# Nanobody design review: ribosomal silencing factor RsfS

The target was the ribosomal silencing factor RsfS from Myxococcia.

Target sequence: MALAAAAAGLDKKAMGVEIIDVAGKVDYADYLVLMTGHADRHVAAIADAVDEALGKQGYHAISIEGLPRGQWVLIDFVDIVVHVFLAETRALYDLDGLWMDAKRVRVPGT

Starting nanobody, numbered sequentially along the chain: QVQLQESGGGLVQAGGSLRLSCAASGSISRIITMGWYRQAPGKEREFVATIFLYGKTDYADSVKGRFTISRDNAKNTVYLQMNSLKPEDTAVYYCAVKGISDIGPLGEFPYWGQGTQVTVSS

This is the structural model for those sequences.
């Protein structure tokens, strides 16, 4: 699921794609998938591509938030949570730094 | 559309403790940031503490080590545990929240509570 979300983002030219293993560190997900778009429309396109790609595999989000504004989109698939940001928003809120000590999953093509 | 309800304020002697709560309800997107601010009589409102979506915290220097912010995401509720209270902590305490649909500069919040009075006697 997490690798499929990352692949869908990369197909739409997402930057900064990371999968963070948070299983056992939080109660609400096993993996976080972080991705960056260069503009609000690009963030929205990435988020839509992820939702469509996982939906075709039978994985349906319980929520999608942050659209249509496209500054920060959160897609909750229960076992994974996908975050798509503008670069400045990602830097400002620094989720990467929060989880510096968590294991990263290798994403093919990065 | 969003309502913030603070509770837990009151009168306490110096050295004592209080726990503030603030529950968010209504039509709000996923809450990213929750925070506490305070305003003493004749002074500007000042930052106390914030907590982010996954638990990262930030504190004003004047309260570090004495105050602890926490959140319950299931209840959309933020807490402020205030220990070792001093007379200079006397103020109206306001909670503030920011949802993912309102993302912008870190110190800017679209939703604020009405405030709860904390009075610390010497």
């Amino acid at each position: 699921m997490a690798l499929a979300a990352a692949a869908a983002g990369l197909d739409k030219k997402a930057m900064g794609v990371e999968i963070i293993d948070v299983a056992g560190k939080v109660d609400y997900a096993d993996y976080l998938v972080l991705m960056t778009g260069h503009a609000d429309r690009h963030v929205a396109a990435i988020a839509d591509a992820v939702d469509e790609a996982l939906g075709k595999q039978g994985y349906h989000a319980i929520s999608i938030e942050g659209l249509p504004r496209g500054q920060w989109v959160l897609i909750d698939f229960v076992d994974i949570v996908v975050h798509v940001f503008l670069a400045e928003t990602r830097a400002l809120y620094d989720l990467d730094g929060l989880w510096m000590d968590a294991k990263r999953v290798r994403v093919p093509g990065t | 559309q969003v309502q913030l309800q603070e509770s837990g304020g009151g009168l306490v002697q110096a050295g004592g403790s209080l726990r503030l709560s603030c529950a968010a309800s209504g039509s709000i997107s996923r809450i990213i940031t929750m925070g506490w601010y305070r305003q003493a009589p004749g002074k500007e409102r000042e930052f106390v503490a914030t907590i982010f979506l996954y638990g990262k915290t930030d504190y004003a220097d004047s309260v570090k080590g004495r105050f602890t912010i926490s959140r319950d995401n299931a209840k959309n509720t933020v807490y402020l545990q205030m220990n070792s209270l001093k007379p200079e902590d006397t103020a109206v305490y306001y909670c503030a929240v920011k949802g993912i649909s309102d993302i912008g500069p870190l110190g800017e919040f679209p939703y604020w509570g009405q405030g709860t009075q904390v009075t610390v006697s010497s």

All structures and changes in binding described here were computed, and none was checked by experiment.

## Arginine 30 to glycine, glycine 104 to serine, leucine 106 to serine

Following these substitutions, the predicted complex was far less stable than that of the starting nanobody, which remained the reference. Binder Arg30 had formed salt bridges with target Glu65 and Asp76, Gly104 a backbone hydrogen bond to target Tyr93, and Leu106 nonpolar contacts with target Leu92 and Tyr93. The design could not be placed reliably, and no single loss could be blamed.

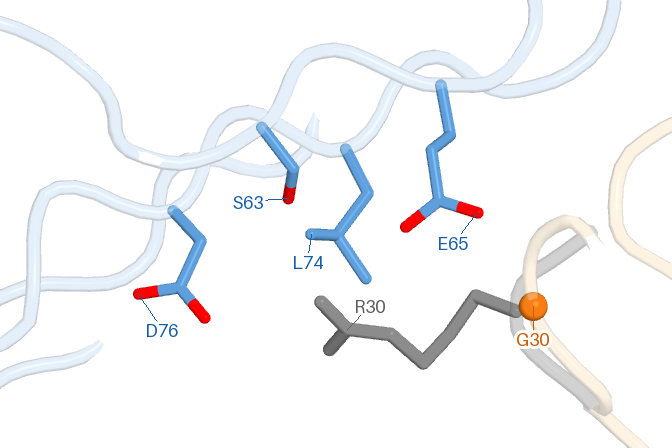
Arginine 30 to glycine, overlaid on the earlier pose (old side chain gray, new orange), with target Ser63, Glu65, Leu74 and Asp76 in blue. These views use one predicted model apiece and draw its polar contacts as dashes; only those that persist from model to model count as bonds in the text.

## Arginine 30 to tyrosine, isoleucine 103 to proline, proline 105 to valine

With these substitutions included, the binder was predicted to outbind the reference, and replaced it. Binder Tyr30 gave up arginine's salt bridges but lay against target Glu65 and Leu74. Pro103 nestled among target Gln71, Thr89 and Tyr93, making a backbone hydrogen bond to Tyr93 as binder Gly104 lost its own. Val105 only grazed target Leu92, while binder Leu53 reached target Trp72. Proline may have steadied the loop, though its contribution was not isolated.

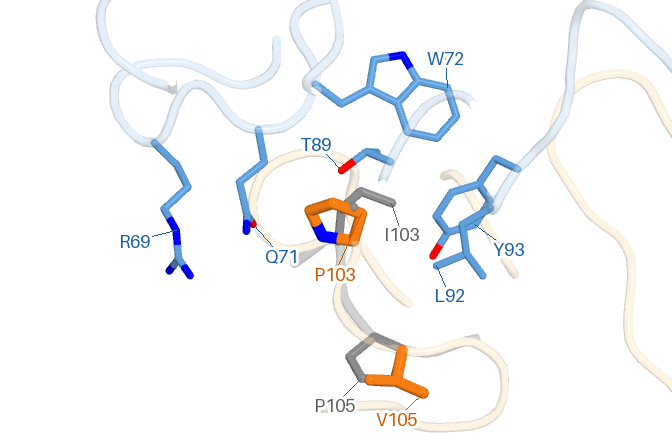
Isoleucine 103 to proline and proline 105 to valine, with target Gln71, Thr89, Leu92 and Tyr93.

## Glycine 104 to valine

This substitution sharply reduced predicted affinity. Binder Gly104 had only skimmed target Leu92 and Tyr93, yet valine left no dependable binding mode. The loop probably needed glycine's small size or backbone freedom.

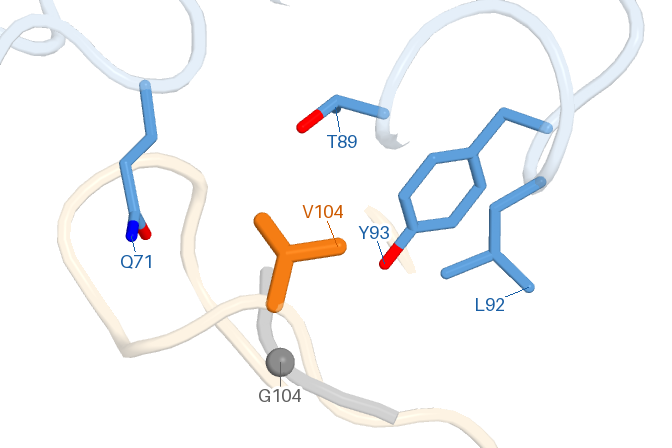
Glycine 104 to valine, with target Leu92 and Tyr93.

## Tyrosine 54 to leucine

Following the change to leucine, the modelled complex was far less stable. Binder Tyr54 had sat among target Tyr28, Leu32, His83, Leu95, Leu98 and Trp99, hydrogen bonding to His83. Leucine, lacking both ring and hydroxyl, gave no reliable placement, suggesting that hydrophobicity alone was insufficient.

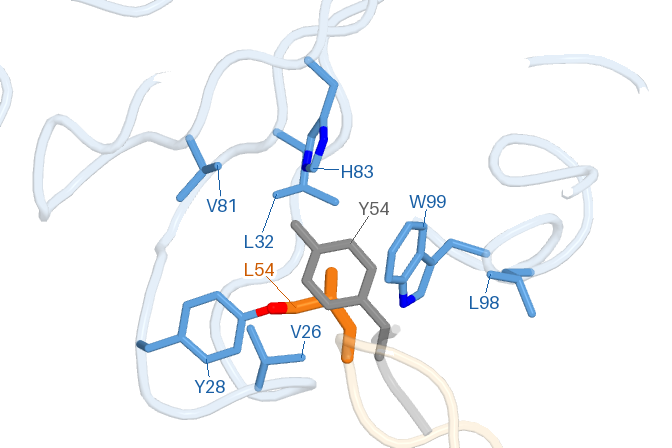
Tyrosine 54 to leucine, with target Tyr28, Leu32, His83 and Trp99.

## Tyrosine 54 to arginine

With arginine here, the binder was expected to fall far short of the reference. Its position on the target was unresolved, but burying a charge in the largely nonpolar pocket would probably have been costly.

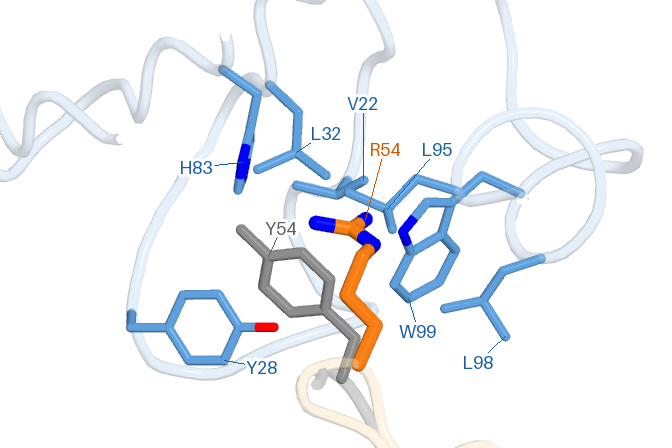
Tyrosine 54 to arginine, overlaid on the earlier pose, with target Tyr28, His83 and Leu98.

## Tyrosine 54 to arginine, isoleucine 100 to serine, leucine 106 to tryptophan

These substitutions reduced predicted affinity. The binder adopted a different orientation, with Arg54 outside the pocket in a salt bridge with target Asp94. Ser100 lost isoleucine's packing against target Glu65, Trp72 and Leu74, and Trp106 merely brushed target Tyr93. The new charge pair apparently could not repay the lost packing.

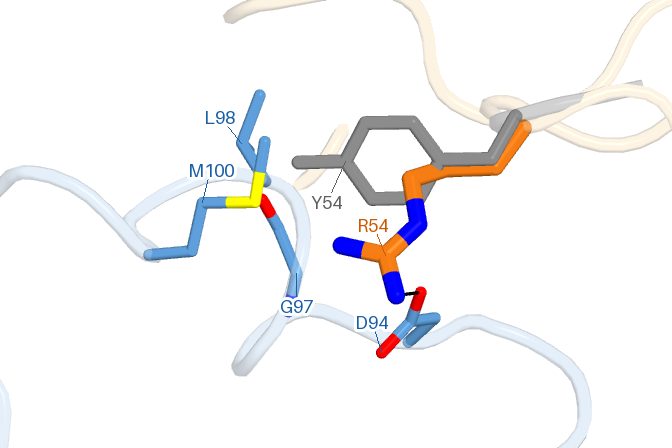
Tyrosine 54 to arginine, with the old binder overlaid on the new pose, near target Asp94 and Leu98.

## Phenylalanine 52 to asparagine

Following this substitution, the computed complex was less stable. Binder Phe52 had rested against target Tyr93, whereas the smaller, polar asparagine held no consistent contact. Losing that packing with nothing gained in return was the likely cost.

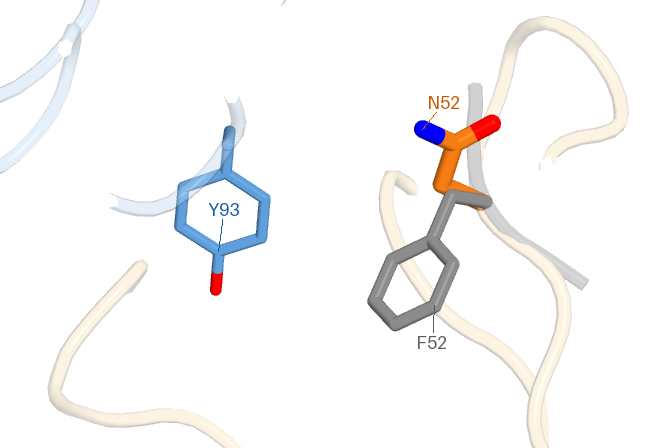
Phenylalanine 52 to asparagine, with target Tyr93.

## Tyrosine 30 to threonine, phenylalanine 52 to methionine, tyrosine 54 to lysine

Carrying these substitutions, the binder was predicted to underperform the reference badly. Three aromatic side chains left the interface together, and no credible arrangement emerged. Given the earlier designs, losing binder Tyr54 might alone have sufficed.

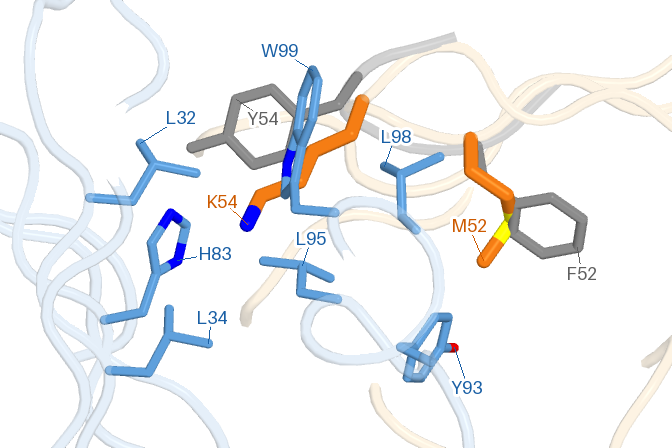
Tyrosine 54 to lysine and phenylalanine 52 to methionine, overlaid on the earlier pose, with target His83, Tyr93 and Leu95.

## Proline 103 to leucine

Leucine here greatly reduced predicted affinity. Binder Pro103 had fitted against target Gln71, Thr89 and Tyr93, while the new design had no settled position. Proline's compact ring and constrained backbone seemed to matter more than nonpolar bulk.

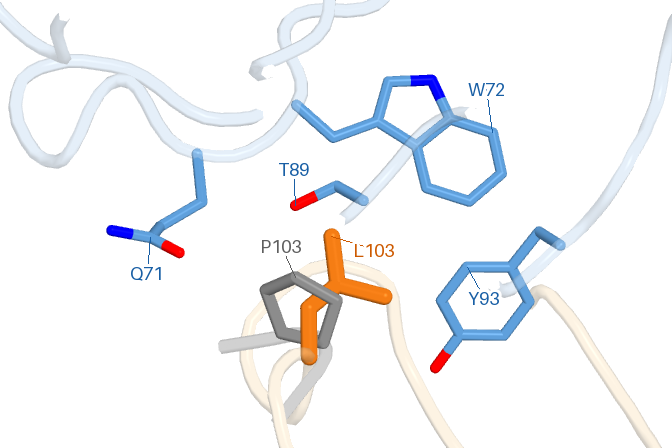
Proline 103 to leucine, with target Gln71, Trp72, Thr89 and Tyr93.

## Serine 29 to alanine, phenylalanine 52 to glycine, proline 103 to glycine

After these substitutions, the predicted complex was much less stable, and its geometry uncertain. Binder Ser29 had hardly reached target Glu65, so the likelier causes were the glycines, which removed two rings from around target Tyr93 and may have loosened both loops.

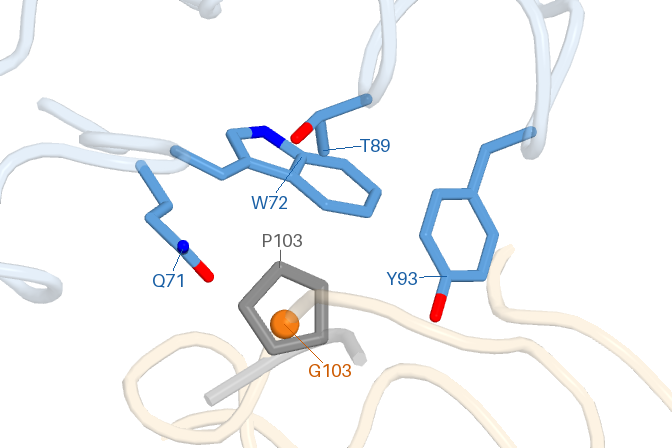
Proline 103 to glycine, with target Gln71, Trp72, Thr89 and Tyr93.

## Leucine 106 to proline

With this proline included, the binder was expected to outbind the reference, and became the new one. Pro106 lay against target Leu92 and Tyr93 just as leucine had, while contact with target Leu95 passed from binder Tyr54 to Phe52. The contacts did not explain the gain; a stiffer loop was one possibility.

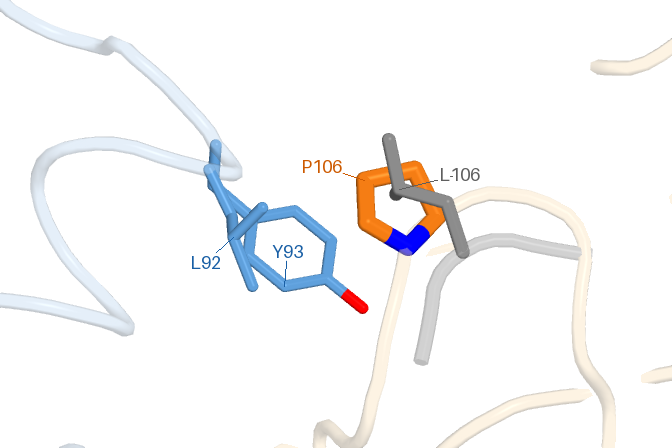
Leucine 106 to proline, with target Leu92 and Tyr93.

## Isoleucine 32 to leucine, threonine 33 to isoleucine, serine 101 to threonine

These substitutions cut predicted affinity steeply and left no trustworthy structure. Binder Ile32 had bridged target Trp72 and Tyr93, while binder Thr33 and Ser101 made only glancing contact. Isoleucine's branching may have suited those two rings, but it was not tested alone.

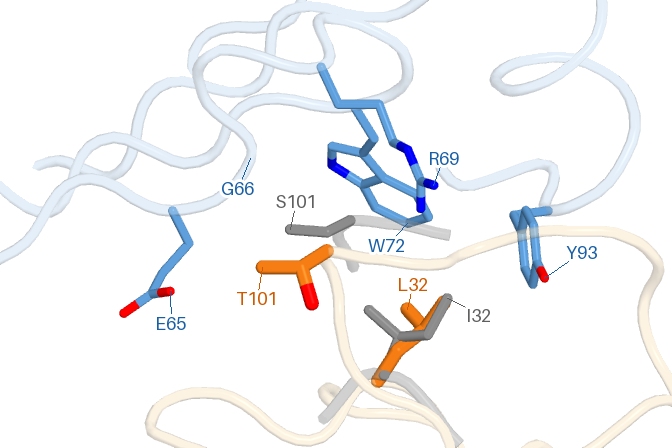
Isoleucine 32 to leucine and serine 101 to threonine, with target Arg69, Trp72 and Tyr93.

## Isoleucine 32 to leucine, tyrosine 54 to glutamate, aspartate 102 to glutamate

Following these substitutions, the modelled complex was far less stable, with no clear binding mode. Binder Glu54 offered a charge to the nonpolar pocket, probably the main penalty. Reshaping binder Ile32 and lengthening Asp102, the salt-bridge partner of target Arg69, could have added to it.

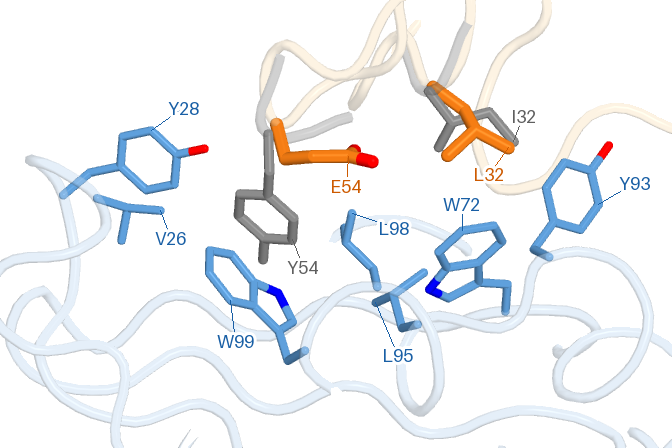
Tyrosine 54 to glutamate and isoleucine 32 to leucine, overlaid on the earlier pose, with target Tyr28, Trp72, Tyr93 and Leu98.

## Tyrosine 54 to phenylalanine

With phenylalanine here, the binder was predicted to trail the reference by a wide margin and could not be confidently positioned. Only the hydroxyl had been removed, which suggested that its hydrogen bond to target His83 was central to the pocket's preference for tyrosine.

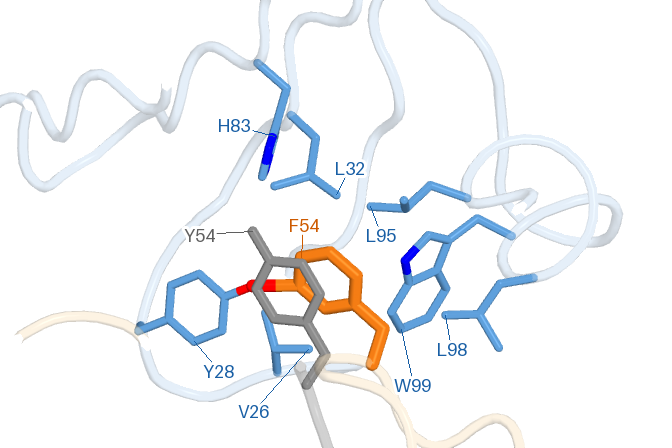
Tyrosine 54 to phenylalanine, with target Tyr28, Leu32, His83 and Trp99.

## Serine 29 to aspartate, phenylalanine 52 to glutamate, lysine 56 to arginine

These substitutions enhanced predicted affinity, and the design became the reference. Binder Arg56 kept lysine's contact with target Leu98 and added hydrogen bonds to the backbone of target Tyr93 and Asp94. Binder Tyr54 regained target Leu95 and Ser101 settled against target Arg69, although Leu53 left target Trp72.

Binder Glu52 scarcely met target Tyr93, and Asp29 sat near the like charge of target Glu65. Arginine's hydrogen-bonding guanidinium group plausibly outweighed these drawbacks, but no design separated the three substitutions.

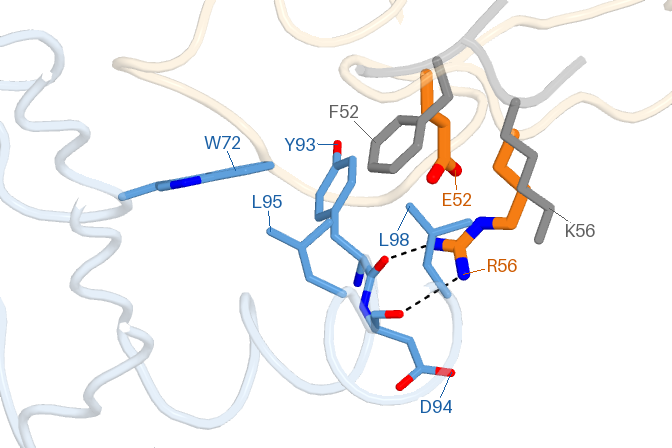
Lysine 56 to arginine and phenylalanine 52 to glutamate, with target Tyr93, Asp94 and Leu98.

## Isoleucine 32 to threonine, arginine 56 to serine, proline 103 to valine

After these substitutions, the computed complex was far less stable and poorly defined. Binder Ile32 and Pro103 had both pressed against target Trp72 and Tyr93. Threonine added polarity there, valine removed proline's constraint, and serine was probably too short for arginine's hydrogen bonds.

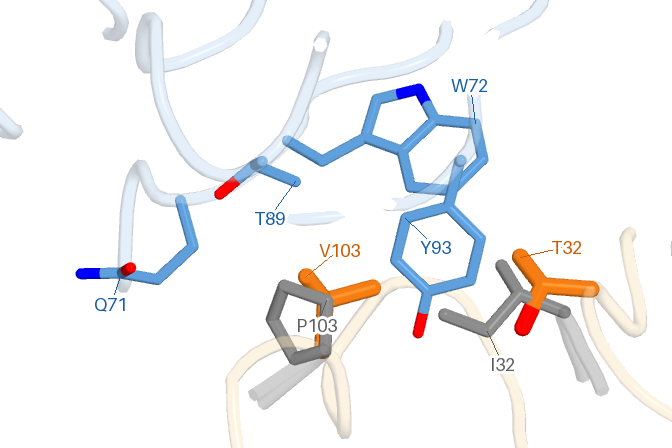
Proline 103 to valine and isoleucine 32 to threonine, with target Trp72 and Tyr93.

## Glycine 104 to tryptophan, valine 105 to tyrosine, proline 106 to leucine

With these substitutions, the binder was expected to fall well below the reference, a large loss. Binder Trp104 found target Gln71 and Glu88, and Glu52 gained contact with target Tyr93. However, Tyr105 lost valine's hold on target Leu92, which Leu106 only grazed. The added bulk apparently pushed this stretch off the target helix.

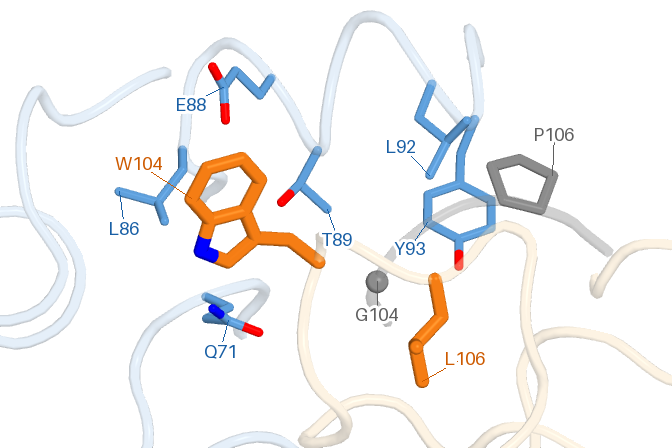
Glycine 104 to tryptophan and proline 106 to leucine, with target Gln71, Glu88, Leu92 and Tyr93.

## The final design and what RsfS favored

The best design carried Asp29, Tyr30, Glu52, Arg56, Pro103, Val105 and Pro106. It was predicted to bind far better than the starting nanobody, with moderate confidence in its interface.

Final sequence: QVQLQESGGGLVQAGGSLRLSCAASGSIDYIITMGWYRQAPGKEREFVATIELYGRTDYADSVKGRFTISRDNAKNTVYLQMNSLKPEDTAVYYCAVKGISDPGVPGEFPYWGQGTQVTVSS

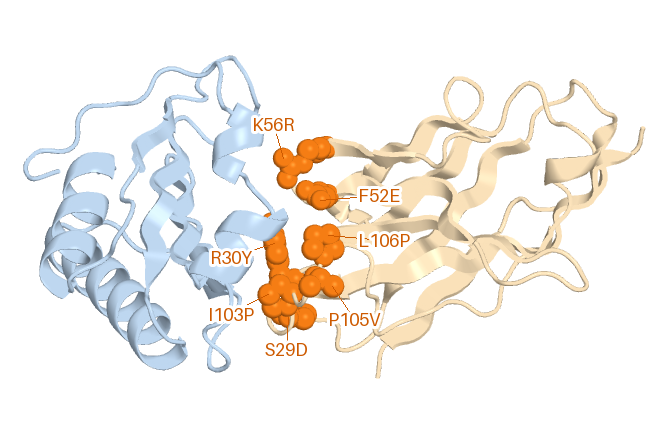
The final complex, with the target pale blue, the binder pale orange and side chains differing from the start as orange spheres.

The predictions most clearly favored tyrosine at binder position 54, with its ring in the nonpolar pocket and its hydroxyl at target His83. They also favored surrounding target Trp72, Leu74, Leu92 and Tyr93 with nonpolar surface, supplied by binder Tyr30, Ile32, Ile100, Pro103, Val105 and Pro106. Single substitutions supported proline at 103 and 106 and glycine at 104. Polar contacts completed the site: binder Arg56 to the target backbone, Lys98 to target Tyr93, and Asp102 to target Arg69.

The predictions disfavored every replacement tried for binder Tyr54, even phenylalanine, and bulkier replacements for Pro103 or Gly104. Changes to Ile32 always fared poorly, though only tested in combination, and Phe52 was given up successfully only alongside new contacts elsewhere.